The target was a peptidylprolyl isomerase from the Asgard group, possibly a single domain of the full protein. Its site combined strands, loops and a short helix, and the binder was a nanobody, numbered sequentially here.

Target: MTNVVIKTTKGDIKIQLFDSATPNTVKNFLDLVQRGFYNGLTFHRVIPDFMIQTGCMHGTGMGGHPDGIQSECEIKPEIKHKRGSLSMAHAGSCKHEPSGRKLGGTCSNGAQFYITHKATDWLDGVHTVFGQVTEGQEIVDAIQKGDKINQIIIV

Starting design: EVQLVESGGGLVQPGGSLRLSCAASGRTSSIYAVAWFRQAPGQEREFVAGISWSGRFTLYADSVRGRFTNSRDNSKNTLYLQMNSLRAEDTAVYYCAASTRSGIYDPMDPDYYDYWGQGTLVTVSS

Backbone model:
Amino acid sequence: MTNVVIKTTKGDIKIQLFDSATPNTVKNFLDLVQRGFYNGLTFHRVIPDFMIQTGCMHGTGMGGHPDGIQSECEIKPEIKHKRGSLSMAHAGSCKHEPSGRKLGGTCSNGAQFYITHKATDWLDGVHTVFGQVTEGQEIVDAIQKGDKINQIIIV
Amino acid sequence: EVQLVESGGGLVQPGGSLRLSCAASGRTSSIYAVAWFRQAPGQEREFVAGISWSGRFTLYADSVRGRFTNSRDNSKNTLYLQMNSLRAEDTAVYYCAASTRSGIYDPMDPDYYDYWGQGTLVTVSS
């Protein structure tokens, strides 16, 4: 299990990644981390009592992967959105069976991700959950729109 | 394909309580989220409270937090908004709205909701 620390303008968030359950998503995320892609990006979308979202190069929510990559969701029935889930954002229409089998639509996973404030069960089967906050949930709760990622460190 | 009918509005004194109902019919298995919005004369519609179709996720506007409770009766496809400690500024037409879109949408944004009821009037007046 790979651990990362997201160093923000409000403090540090420690996250355990799900390397085995979501290997392609974790690989994509860590590649972007190692390239410094997330450094200086804002939390452009914060919805109180729901989640914080970041990873848009332009801060608009419309930014994708810097290389134009769009990847499929990795839906696992045993992994649900909890408080502090790290998940991939997308605007796609994809749907999955409870088993994780894709039923149809397009998953447009790029670079954007979100961290939940609490369980969000209607997102299960729609967005890949690829990590869990292990320390610093109070920092997640404190993030406001315009706060930034200073750096993400692979531990 | 989804129909929503609100009820339970009326005239109530400040400090009083009302319970609004939203009966859903049609393709209710397609619903992901339901919300209550309200609109006072001359104002834009504003978010009041949201609930996932399962009932497990709820969200409240700051102006109603602690006073209003959203709930769902799965056996009747009915959603309730229990409104306590009512104030004059709660006077508005209250709308039930439903979304059949899954994903990381803003539950406070009226554009997320594709199906709307006709509204029920709540008047808080001494």

Structures and outcomes alike were computed, not measured, and every verdict on binding came from a prediction of the interface.

In the starting model, binder CDR2 faced the target's D49, K118 and D121, while CDR3 reached the surface around F50 and H127. Each mutant was built on the current lead, initially this design, and compared with it.

With Y32V+S52D+G103S, the complex was predicted to form far less readily, and no reliable pose emerged. Binder S52 had hydrogen-bonded to target D121, which an aspartate might repel. Y32 in CDR1 and G103 in CDR3 had only grazed the target, and no substitution could be blamed individually.

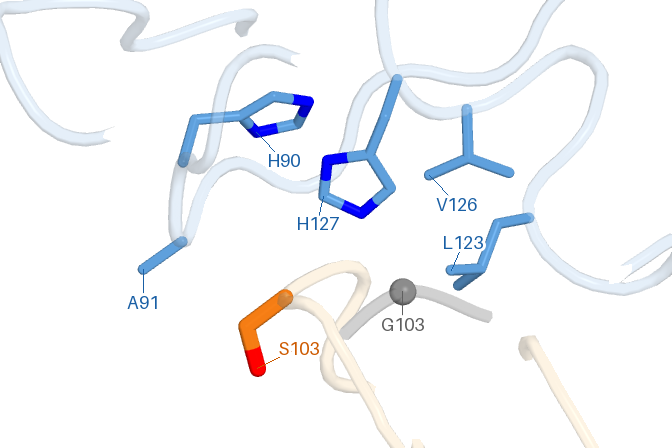
G103S beside target L123, V126 and H127, with the old side chain gray, the new one orange and target residues blue. In every panel, a dashed line is a polar contact in that particular model; only those that persist from model to model count as bonds in the text.

For T58Y+S102L, the predicted outcome was a steep decline, without a dependable pose. Binder T58 had made a backbone hydrogen bond to target K118, and S102 had rested against target V126. Either larger side chain might have crowded its surroundings.

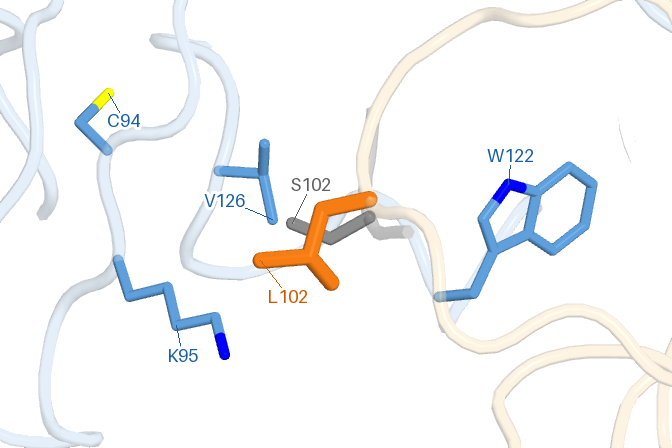
S102L with target K95, W122 and V126.

R56K+D106V rendered the modelled binder far less sticky and left its placement uncertain. Binder R56 had formed a salt bridge with target D121, and D106 had lain against target I47. Lysine kept the charge but not arginine's geometry, while valine removed a polar group; either could have mattered.

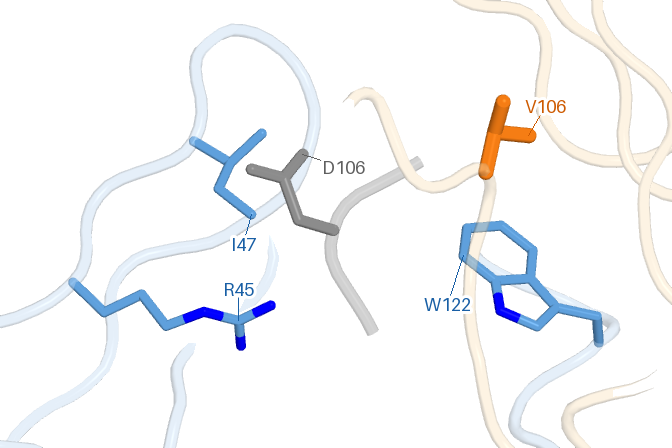
D106V laid onto the earlier design's pose, with target R45, I47 and W122.

The P107G mutant was expected to associate far less readily and could not be placed reliably. The CDR3 proline had packed against target F50, so glycine probably sacrificed both a nonpolar contact and a restraint on the loop.

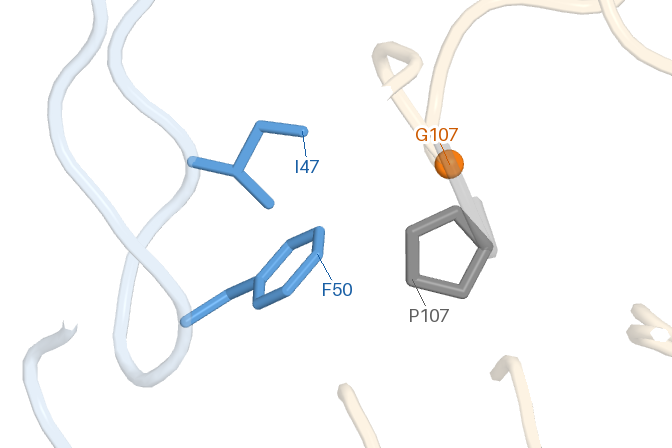
P107G with target I47 and F50.

Edited by Y105S, the binder was predicted to bind far less strongly, with no convincing pose. The tyrosine had only brushed target R45 and F50, too little to explain the loss. Its ring may instead have supported the shape of CDR3.

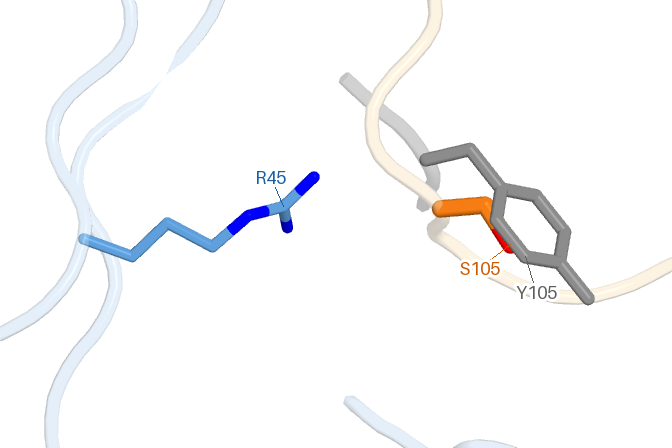
Y105S with target R45.

With I104W, the complex was computed to form far less readily, and its geometry was unresolved. Binder I104 had nestled among target F50, A89, Y114, L123 and H127, its backbone hydrogen-bonding to R45 and H127. Tryptophan was probably too large for that pocket.

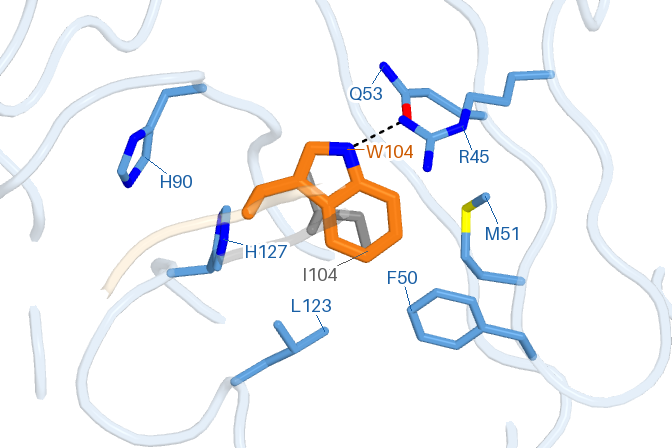
I104W with target R45, F50, L123 and H127.

For D106Y, the prediction was a sharp decline, again without a trustworthy pose. The binder's aspartate had sat against target I47, where an aromatic ring may have been too bulky.

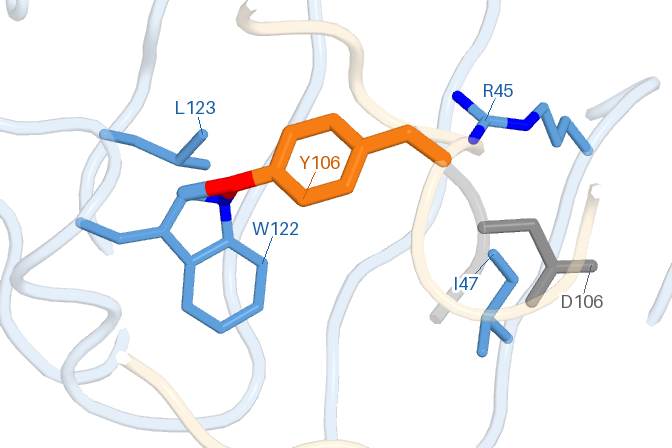
D106Y with target R45, I47 and W122.

A33I+D106N+M108A made the modelled binder stickier and became the current lead. In CDR1, I33 packed against target W122, where alanine had made no lasting contact. Binder N106 kept the contact with target I47 while shedding a charge, and position 108 had no stable contact before or after. Covering the tryptophan was a plausible source of the gain, but the substitutions were not separated.

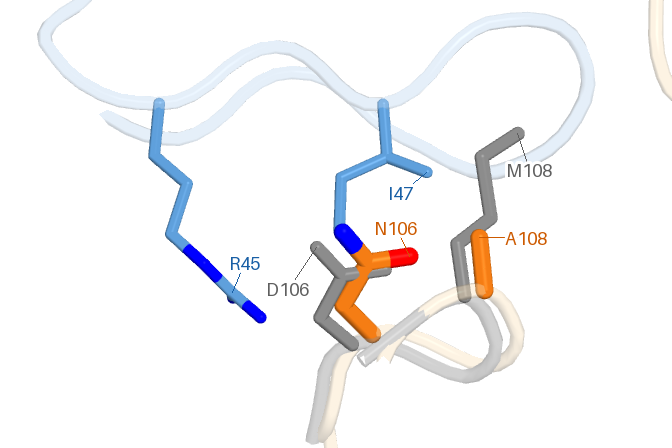
D106N+M108A with target R45 and I47.

The I33L mutant was predicted to associate about as readily as the current lead, which was retained. Leucine met target W122 as isoleucine had, suggesting that the branching of this side chain mattered little.

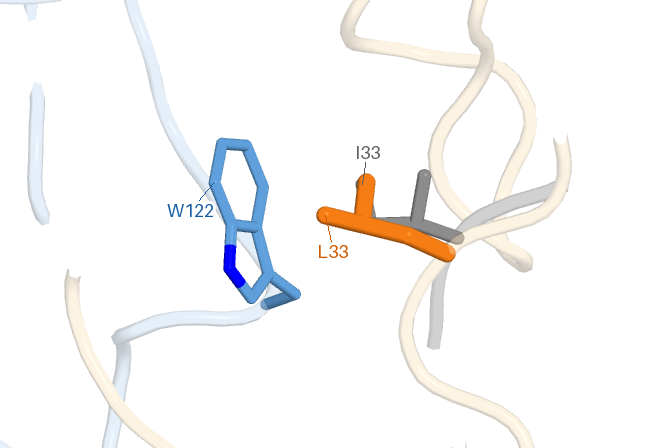
I33L with target W122.

Carrying L59F+I104R+Y112F, the binder was expected to bind far less strongly, and no credible pose was found. Binder L59 had lain against target D49, and Y112 had just skimmed target W122. Arginine at 104 was the likeliest cause, since it would bring a long, charged side chain into a largely nonpolar pocket near target R45, though it was not tested alone.

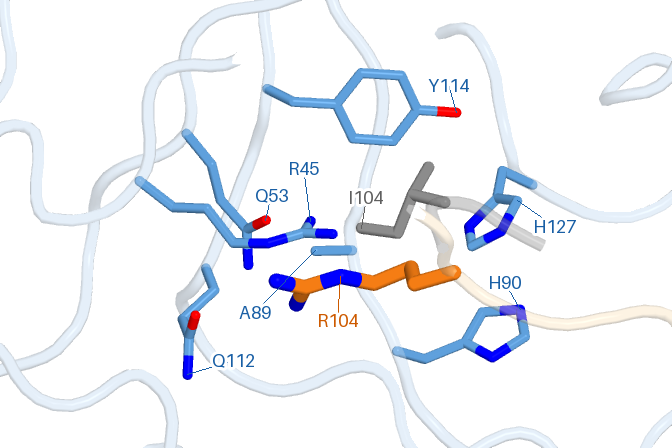
I104R laid onto the earlier design's pose, with target R45, A89, Y114 and H127.

With I33V+S52R, the complex was predicted to form far less readily. Binder V33 lost steady contact with target W122, while R52, replacing a serine that had been only marginally engaged, hydrogen-bonded to the backbone of target W122 and D124. The pose shifted, and although binder L59, I104 and Y105 found new contacts, Y32 left W122 and both S54 and R56 lost their bonds to target D121. The new contacts apparently did not compensate.

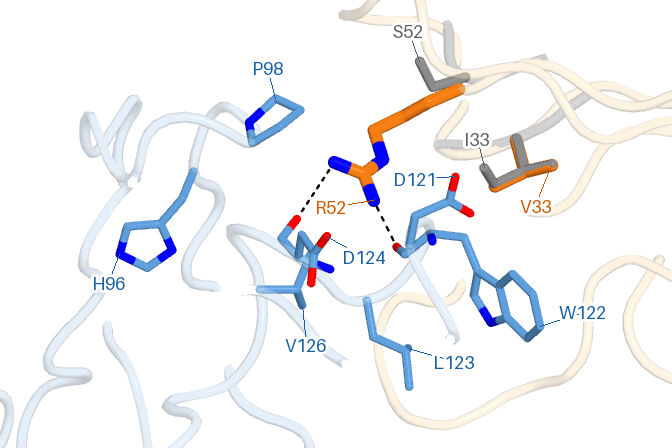
I33V+S52R with target D121, W122 and D124, the old binder laid onto the new pose.

For I33W+N106I, the computed outcome was a decline. Binder W33 still packed against target W122, but I106 left target I47 and only grazed W122. Binder L59 and I104 gained contacts, while Y32 lost its packing on W122, and T58 and G103 lost backbone hydrogen bonds to target K118 and W122, respectively. Added bulk at either position may have unsettled the fit.

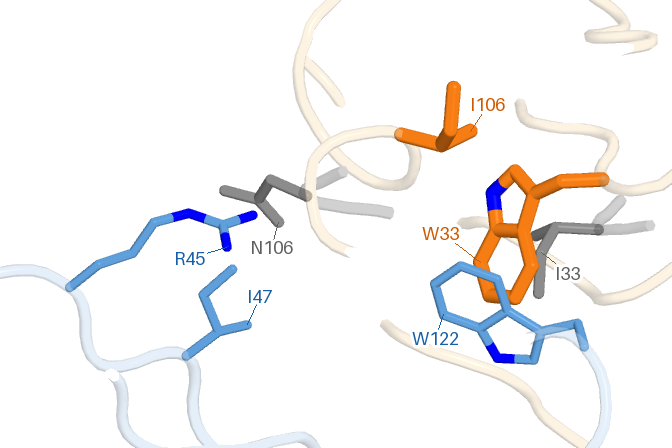
I33W+N106I with target R45, I47 and W122.

L59M+A108M left the binder stickier in the prediction and was adopted as the current lead. Binder M59 kept the contact with target D49, and neighbouring Y60 gained a backbone hydrogen bond to that aspartate. The restored M108 now packed against target P48. Flexible methionines may have suited this target loop, although neither could take sole credit.

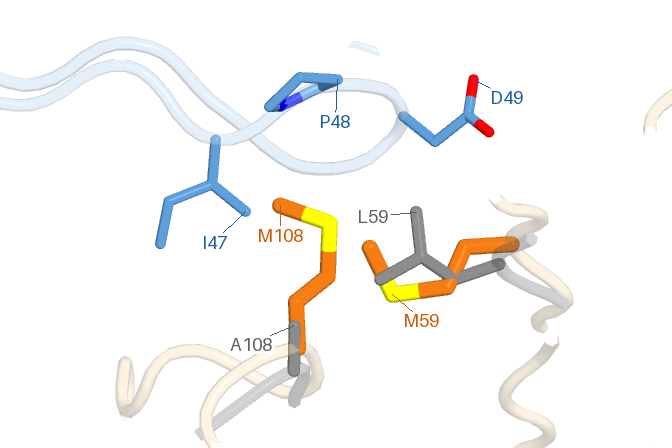
L59M+A108M with target I47, P48 and D49.

The S54T mutant was expected to associate about as readily as the current lead and was not kept. Threonine preserved the hydrogen bond to target D121 and added packing there, but binder R56 lost its salt bridge to D121 and F57 lost contact with target F50. The gains and losses seemed to cancel.

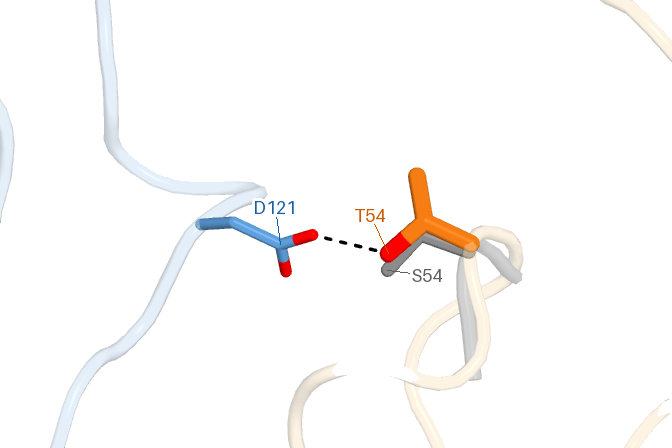
S54T with target D121.

Edited by Y32A, the binder was predicted to bind more strongly, and this mutant became the current lead. Both tyrosine and alanine packed against target W122, so the contacts did not explain the gain. A smaller residue may have let CDR1 settle more comfortably.

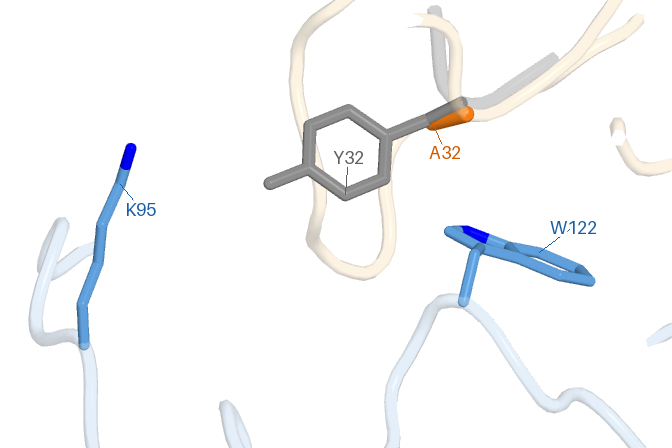
Y32A with target K95 and W122.

With I104W, now on the current lead, the complex was computed to form far less readily. Tryptophan touched target R45, M51, A89, Y114 and H127, but lacked isoleucine's packing on F50 and L123 and its backbone hydrogen bond to R45. Binder A32 and G103 also lost their hold on target W122, and M108 left target P48. An oversized residue seemed to disturb the interface well beyond its own pocket.

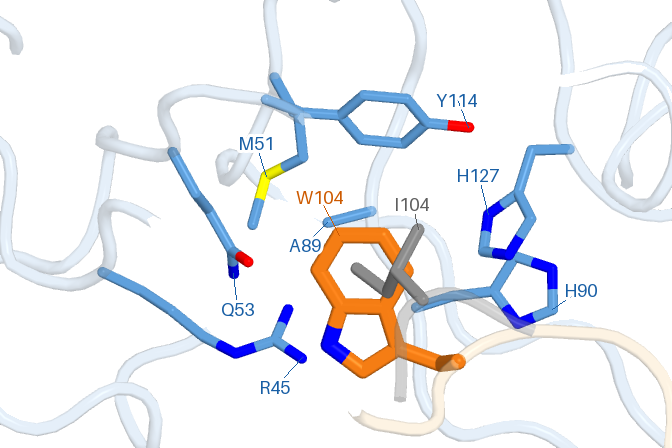
I104W with target R45, M51, A89, Y114 and H127.

For I33L on the current lead, the prediction was essentially no change, and isoleucine stayed. Both side chains packed against target W122, again suggesting that either aliphatic shape served.

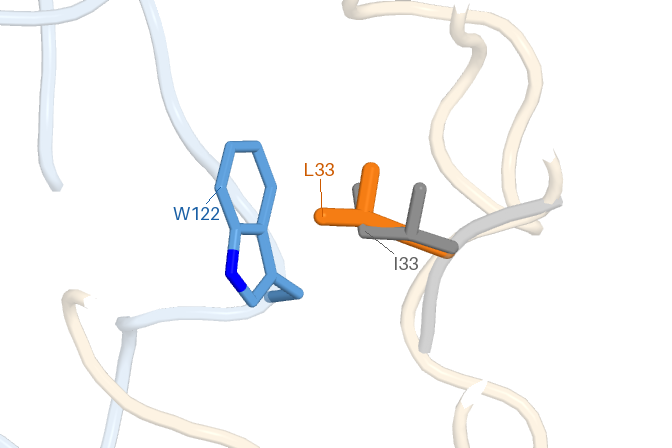
I33L with target W122.

The best design overall was the Y32A mutant, which carried Y32A+A33I+L59M+D106N relative to the start. Its predicted binding was far better than the starting design's, and its interface was modelled with confidence.

Final design: EVQLVESGGGLVQPGGSLRLSCAASGRTSSIAIVAWFRQAPGQEREFVAGISWSGRFTMYADSVRGRFTNSRDNSKNTLYLQMNSLRAEDTAVYYCAASTRSGIYNPMDPDYYDYWGQGTLVTVSS

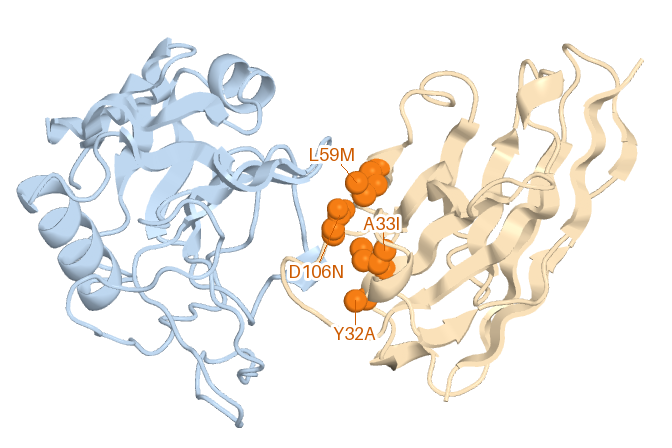
The final complex, with the target pale blue, the binder pale orange and side chains differing from the start as orange spheres.

Taken together, the predictions favored a compact hydrophobic residue, isoleucine, at binder position 104, set among target F50, A89, Y114, L123 and H127 with its backbone bonded to R45. They also favored covering target W122, with alanine at binder position 32 and isoleucine or leucine at 33, alongside S52, F57 and the backbone of G103. In CDR3, they favored keeping Y105 and the proline at 107 against target F50, while the best design placed asparagine at 106 against target I47 and methionine at 108 against target P48.

The favored polar contacts centred on the target's aspartates. Binder S54 and R56 offered a hydroxyl and a positive charge to D121, while M59, the Y60 backbone and R65 engaged D49. The backbone of binder T58 held target K118.

The predictions argued most clearly against tryptophan at binder position 104, tyrosine at 106, serine at 105 and glycine at 107. Charged residues at 52 or 104 and branched hydrophobic residues at 106 also fared poorly, but only in combination with other substitutions, so those warnings were less certain.